User: What is the target, and where does the binder sit on it?

Target sequence: MRKTFTYFFALFFLFISCSTDSETPEENPEDTVSLIGTWYFILYLDDEGEEPATECDGKDYLTFKEDGSFDYGYHYIVGQECENTGGNQTGAWSYITDKVIELDYGNNDTYEVPFSIEDNVLTLTLDEGEGEYQEKYEKEE

Starting binder, an 83-residue minibinder: NERRLSANIDFDDLLDAVSDNEDATFAEKVRRGIRRLIDMVENGEDVTLDDVAYLVADSGYHPIQIMYLARKLRKAIAEKEAQ

The two are predicted to dock like this:
Amino acid sequence: MRKTFTYFFALFFLFISCSTDSETPEENPEDTVSLIGTWYFILYLDDEGEEPATECDGKDYLTFKEDGSFDYGYHYIVGQECENTGGNQTGAWSYITDKVIELDYGNNDTYEVPFSIEDNVLTLTLDEGEGEYQEKYEKEE
Amino acid sequence: NERRLSANIDFDDLLDAVSDNEDATFAEKVRRGIRRLIDMVENGEDVTLDDVAYLVADSGYHPIQIMYLARKLRKAIAEKEAQ
Repeated sequence: MRKTFTYFFALFFLFISCSTDSETPEENPEDTVSLIGTWYFILYLDDEGEEPATECDGKDYLTFKEDGSFDYGYHYIVGQECENTGGNQTGAWSYITDKVIELDYGNNDTYEVPFSIEDNVLTLTLDEGEGEYQEKYEKEE
Repeated sequence: NERRLSANIDFDDLLDAVSDNEDATFAEKVRRGIRRLIDMVENGEDVTLDDVAYLVADSGYHPIQIMYLARKLRKAIAEKEAQ
């Protein structure tokens, strides 16, 4: 009877060993949210502080696709209506580094844009020659 | 309803007036035009949201840089109207 209990402990240790062997977590550098998908404008930040999106410009979007295209659309109040300014457009994008993308609007109209993603928020860092500003976008669920 | 600028703002003339050389691209002219409109609002001149939206919609420039300036101009107009 006592030897039978010892046999159970030996089996139990073997099961524990087998259970612990199966987990080799690969450290995934992509534990952040992917850039691929649709992002809606939520605010800009410049030297004067944060300015949240209005109801209208909060419809502004960027959609990054795996094929290296991106779709974009912008909105502005015309009269009393929120209108899609200039319609929906398509450009090209690519990684320059893991922290910098290229946005290409066609006709040699290209920009190198530092970016980061944190908690479903995309931050783009931009500079028009008068200092850096940032635009923040939230990913569509 | 039609645009209500103060009676004498012509956008083509505005864009030409803010060009400081003949080699400025259309996009550079549009950006400078929007900055000029911001200055006009801050100096008490009448610029409407419709005037801004018309310029932005027909600019043909890539929207990231134009839309930042357009949002700033909208903010300047809203602040003037709150006074």

Advisor: The target is a lipocalin family protein from Flavobacteriaceae, possibly just one domain of it. The site consists mostly of strands and loops rich in tyrosines and acidic residues, and the binder meets it mainly with helices 3 and 4. All structures and effects here come from computed comparisons of predicted interfaces, not from measurements.

User: Will the target be bound less tightly after the binder swap p.Tyr68Asn?

Advisor: Yes, less tightly, by prediction. In helix 4, Tyr68 rests against target Tyr44 and Tyr133 and hydrogen-bonds to target Asp46. The mutant has no reliable predicted pose. Asparagine can form hydrogen bonds, but probably lacks the reach and broad surface of the ring.

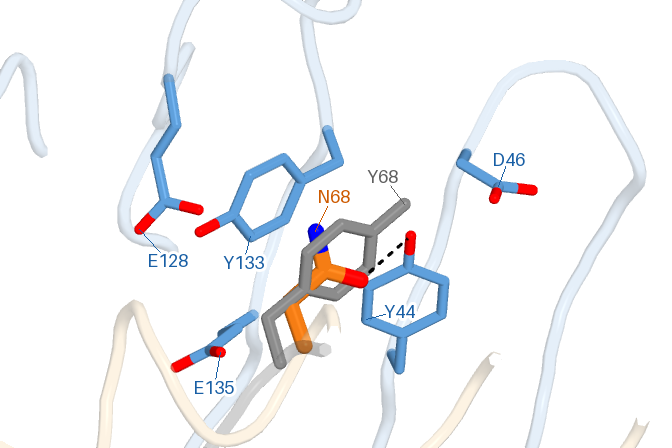
The p.Tyr68Asn swap near target Tyr44, Asp46 and Tyr133, with the old side chain gray, the new one orange and target residues blue. In every panel, a dashed line is a polar contact in that particular model; some don't hold up in repeat predictions, and the text doesn't count them.

User: Does p.Tyr68Ile strengthen the binder's hold?

Advisor: No, predicted binding gets much weaker, and the mutant cannot be placed with confidence. Isoleucine is hydrophobic, but has neither a flat face for the target's tyrosines nor a hydroxyl for its Asp46. Hydrophobicity alone seems insufficient.

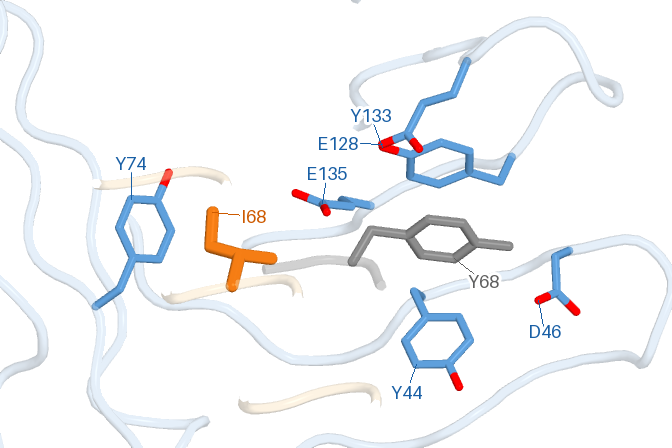
The p.Tyr68Ile swap, laid onto the parent's pose, near target Tyr44, Asp46 and Tyr133.

User: Does p.Lys72Trp undermine what the parent sequence does well?

Advisor: Yes, it severely undermines predicted binding. Lys72, a turn further along helix 4, lies against target Tyr44 and forms a salt bridge with target Asp46. No dependable pose emerges with tryptophan, which removes the charge and may be too bulky here.

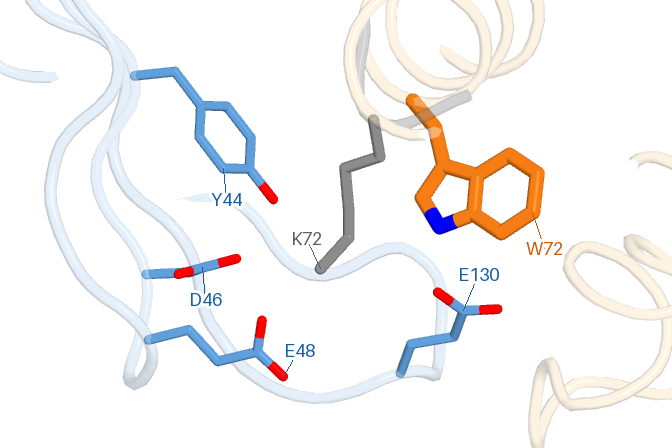
The p.Lys72Trp swap beside target Tyr44, Asp46 and Glu48.

User: Is p.Asp50Ile favourable or unfavourable for binding?

Advisor: Unfavourable, in the prediction. Asp50 in helix 3 hydrogen-bonds to the backbone of Gly79 in a target loop. An isoleucine side chain cannot make that bond, which may explain why the mutant's placement is uncertain.

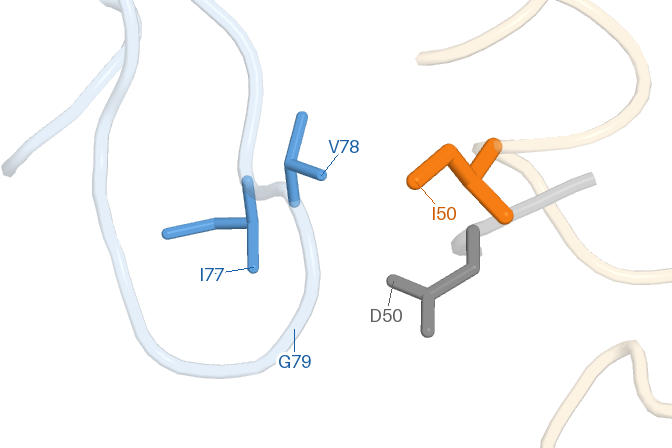
The p.Asp50Ile swap, laid onto the parent's pose, near target Ile77, Val78 and Gly79.

User: What is your verdict on p.Lys75Arg: a help, a hindrance or neither?

Advisor: Neither, really, as modelled. Lys75 in helix 4 forms salt bridges with target Glu48 and Glu51. Arginine keeps these, adds one with target Asp46, and both touches and hydrogen-bonds to target Tyr44. The extra contacts bring no clear gain, so perhaps the shared positive charge is what counts. The parent sequence keeps lysine.

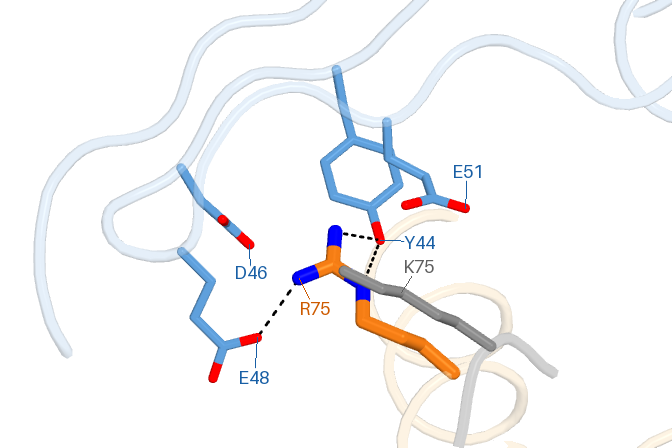
The p.Lys75Arg swap among target Tyr44, Asp46, Glu48 and Glu51.

User: Should p.Lys75Glu be considered a gain-of-binding mutant?

Advisor: No, it is predicted to lose a great deal of binding, and its pose is unresolved. The swap puts a negative charge where lysine paired with target Glu48 and Glu51, probably turning attraction into repulsion.

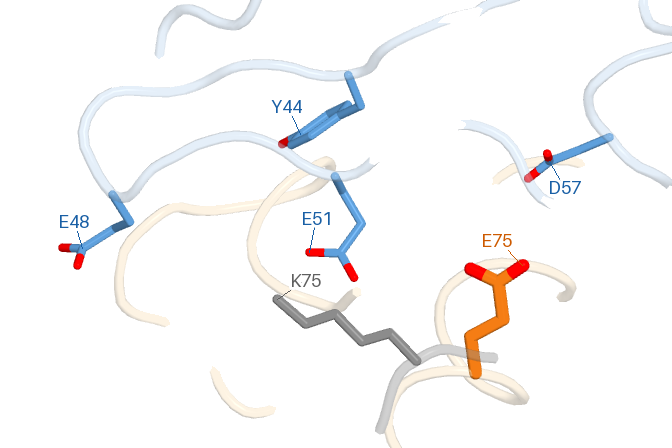
The p.Lys75Glu swap near target Glu48 and Glu51.

User: Will the target be bound less tightly after p.Lys75Gln?

Advisor: Yes, the expected binding is weaker, again without a trustworthy pose. Neutral glutamine cannot replace the salt bridges to the target's glutamates, but should not repel them either. That fits a smaller loss than with glutamate, and suggests the position needs a positive charge.

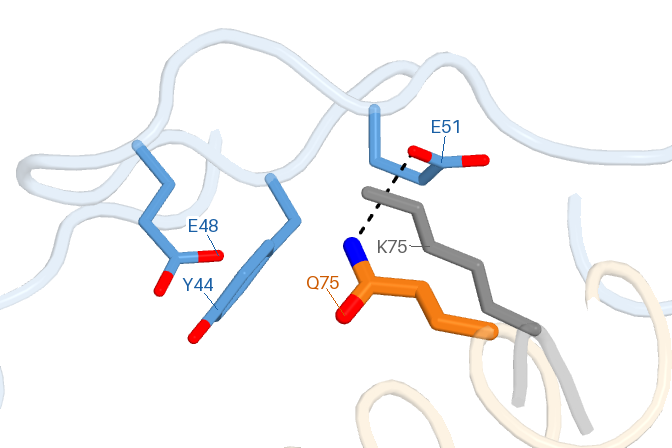
The p.Lys75Gln swap near target Tyr44, Glu48 and Glu51.

User: Does p.Tyr68Leu strengthen the hold on the target?

Advisor: No, modelled binding becomes far weaker, with no settled arrangement of the complex. Leucine suits helices well, so the likelier problem is the missing ring against target Tyr44 and Tyr133, along with the missing hydrogen bond to target Asp46.

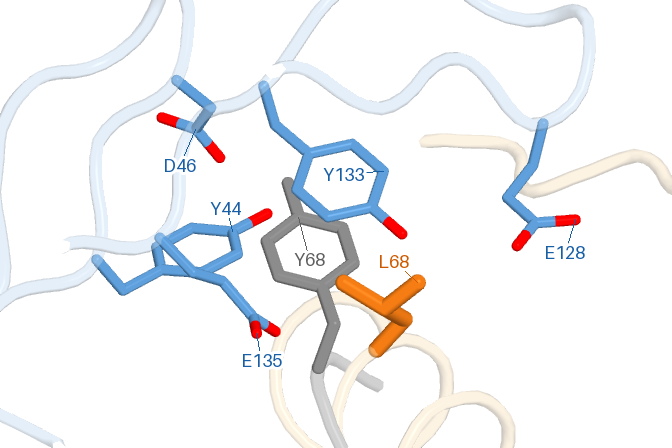
The p.Tyr68Leu swap near target Tyr44, Asp46 and Tyr133.

User: Does p.Arg74Lys undermine the parent sequence?

Advisor: No, it builds on it, with better predicted binding. Arg74 in helix 4 touches target Thr54 and Tyr76 and forms a salt bridge with target Asp57. Lysine gives up Thr54, keeps the other contacts and adds a hydrogen bond to the backbone of target His75. Its compact charged tip may fit better between the acid and that backbone. This mutant becomes the parent sequence.

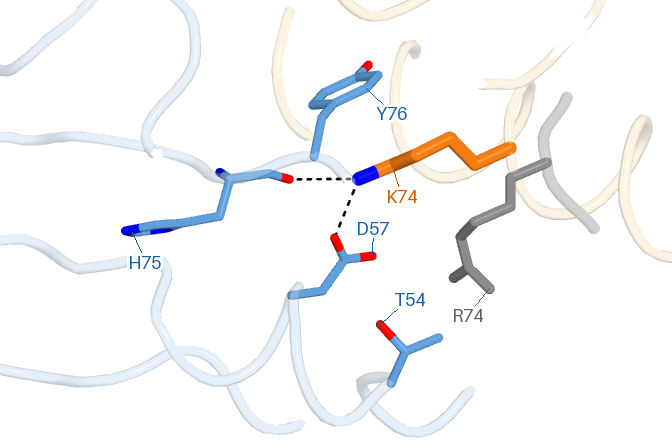
The p.Arg74Lys swap among target Thr54, Asp57, His75 and Tyr76.

User: State whether p.Gln65Pro is favourable or unfavourable.

Advisor: Favourable, according to the prediction. Gln65, near the start of helix 4, lies against target Tyr111 and Glu128, whereas proline meets target Tyr111 and Leu126. Elsewhere, binder Ala57 gains contact with target Tyr76, while binder Ile64 loses contact with target Tyr105. Proline is often tolerated in a helix's first turn, and its nonpolar ring plausibly suits this hydrophobic patch. The swap joins Lys74 in the parent sequence.

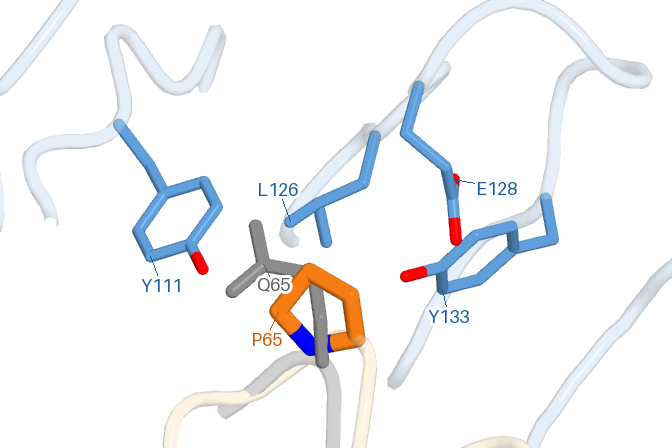
The p.Gln65Pro swap beside target Tyr111, Leu126 and Glu128.

User: Is p.Val56Ile a help, a hindrance or neither?

Advisor: A major hindrance to predicted binding. In the current parent, Val56 of helix 3 nestles against target Tyr76. Isoleucine is only one carbon larger, yet the mutant finds no convincing pose. The spot may be too snug for it, though the contacts alone do not establish that.

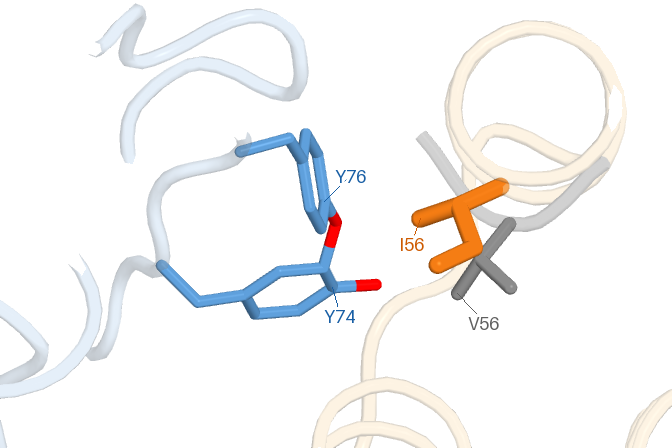
The p.Val56Ile swap near target Tyr74 and Tyr76.

User: Does the reversal p.Lys74Arg count as a gain-of-binding mutant?

Advisor: No, it loses predicted binding. Arginine retains the salt bridge with target Asp57, but not lysine's contacts with the target's His75 backbone and Tyr76. Binder Tyr61 gains contact with target Tyr105, while binder Val52 and Ala57 lose theirs with target Tyr76 and Thr85, respectively. Charge alone seems not to be enough here, and lysine stays.

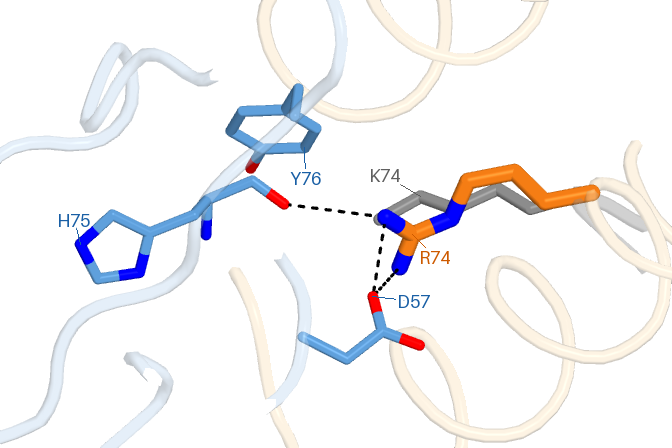
The p.Lys74Arg swap beside target Asp57, His75 and Tyr76.

User: Will the target be bound less tightly after p.Glu42Lys?

Advisor: No, about equally tightly, as computed. Glu42 in helix 2 has no consistent contact with the target, and lysine forms a salt bridge with target Glu48. An exposed ion pair may gain little over contact with water. The swap is not carried forward.

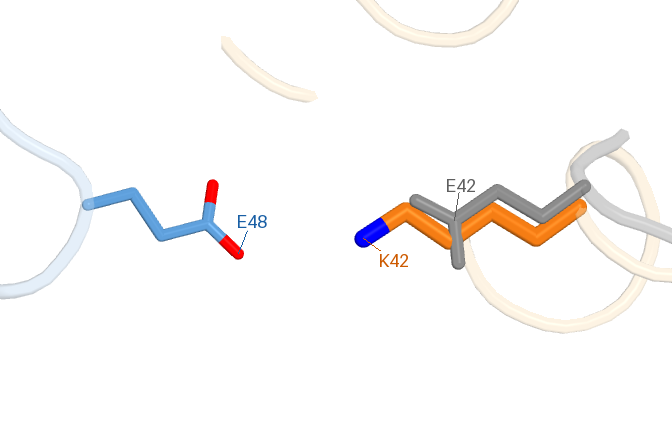
The p.Glu42Lys swap near target Glu48.

User: Does p.Arg35Gln strengthen the binder's grip?

Advisor: No, predicted binding stays roughly where it was. Arg35 in helix 2 forms salt bridges with target Glu128 and Glu130, while glutamine makes no lasting contact. These bridges to a target loop therefore appear dispensable, although the parent sequence keeps arginine.

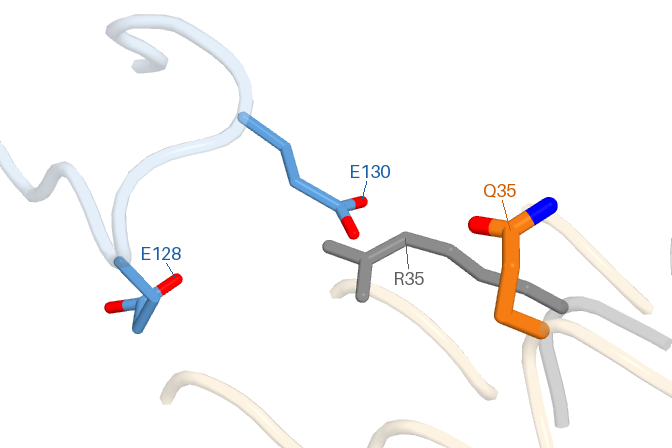
The p.Arg35Gln swap near target Glu128 and Glu130.

User: Does p.Tyr68Lys undermine what the parent sequence does well?

Advisor: Yes, predicted binding suffers heavily, and the pose becomes doubtful. Tyr68 contacts target Tyr44, Asp46 and Tyr133. Lysine could in principle pair with that aspartate, but its flexible chain apparently replaces the ring and hydroxyl no better than isoleucine or leucine does.

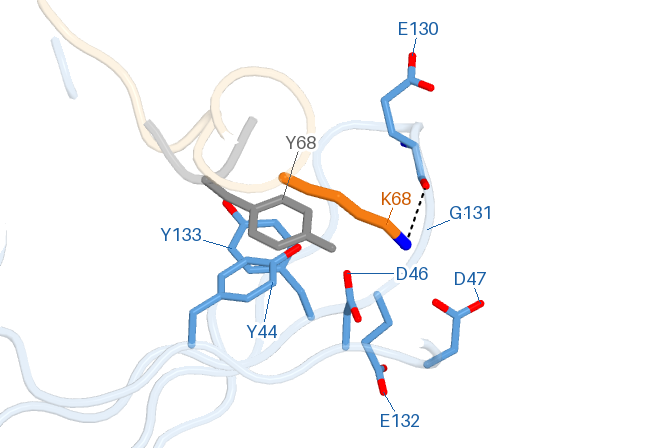
The p.Tyr68Lys swap near target Tyr44, Asp46 and Tyr133.

User: Is p.Ile64Lys favourable or unfavourable?

Advisor: Strongly unfavourable in the prediction, which offers no secure placement for the mutant. Ile64, at the start of helix 4, sits against target Leu126. Lysine probably forces a charge into a nonpolar spot, where shedding its water would be costly.

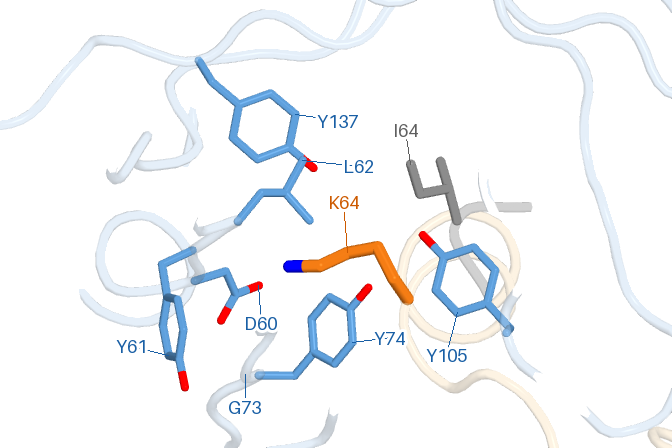
The p.Ile64Lys swap, laid onto the parent's pose, near target Leu62, Tyr74 and Tyr105.

User: And your verdict on p.His62Gln: a help, a hindrance or neither?

Advisor: A help to predicted binding. His62, in the loop before helix 4, touches target Tyr74 and Gly86, and has a backbone hydrogen bond with that tyrosine. Glutamine stays against target Tyr74, loses the other interactions and hydrogen-bonds to target Tyr76. Binder Asp50 also gains contact with target Val78. The flexible amide may be better placed to reach Tyr76 than the histidine ring is. This swap is kept.

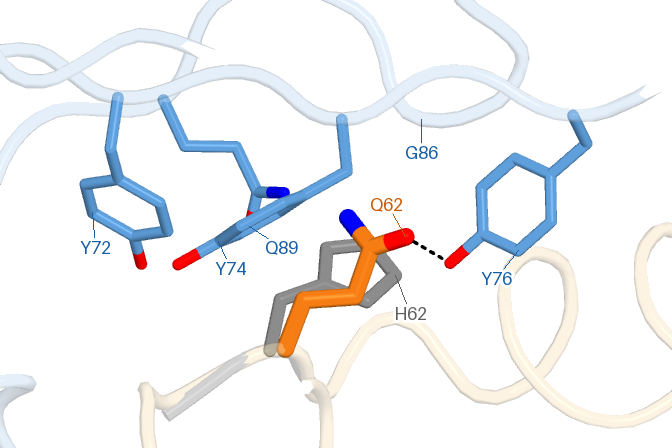
The p.His62Gln swap near target Tyr74, Tyr76 and Gly86.

User: Which design is best overall?

Advisor: The one combining p.Arg74Lys, p.Gln65Pro and p.His62Gln. It has a confidently modelled interface and is predicted to bind far better than the starting design.

Final sequence: NERRLSANIDFDDLLDAVSDNEDATFAEKVRRGIRRLIDMVENGEDVTLDDVAYLVADSGYQPIPIMYLARKLKKAIAEKEAQ

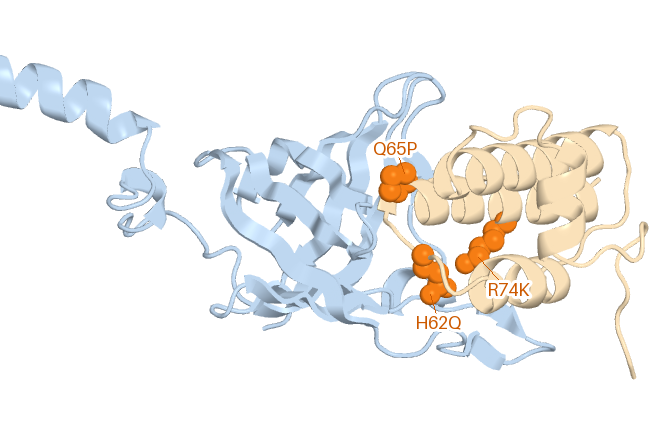
The whole final complex, with the target pale blue, the binder pale orange and side chains that differ from the start as orange spheres.

User: What does this target want from a binder?

Advisor: The predictions favour a binder whose helix 4 fits the target's tyrosines closely and meets its acids with positive charges. Binder Tyr68 beats every replacement tried, probably by offering both a ring and a hydrogen bond. Nonpolar Ile64 and Pro65 suit the area around target Leu126.

Among the binder's charges, the predictions favour lysine at 72 over tryptophan, lysine at 74 over arginine, and either lysine or arginine at 75. Binder Arg71 forms salt bridges with target Asp60 and Glu135, but its importance is untested. Around the target's Tyr74 to Gly79 stretch, the preferred binder residues are glutamine at 62, compact valine at 56 and hydrogen-bonding aspartate at 50.

The predictions argue against losing the tyrosine at 68, placing a charge at 64, adding bulk at 56 or 72, putting a hydrophobic residue at 50, and neutralising or reversing the charge at 75. Salt bridges from binder positions 35 and 42 make little predicted difference, so where a charge sits appears to matter more than adding further ion pairs.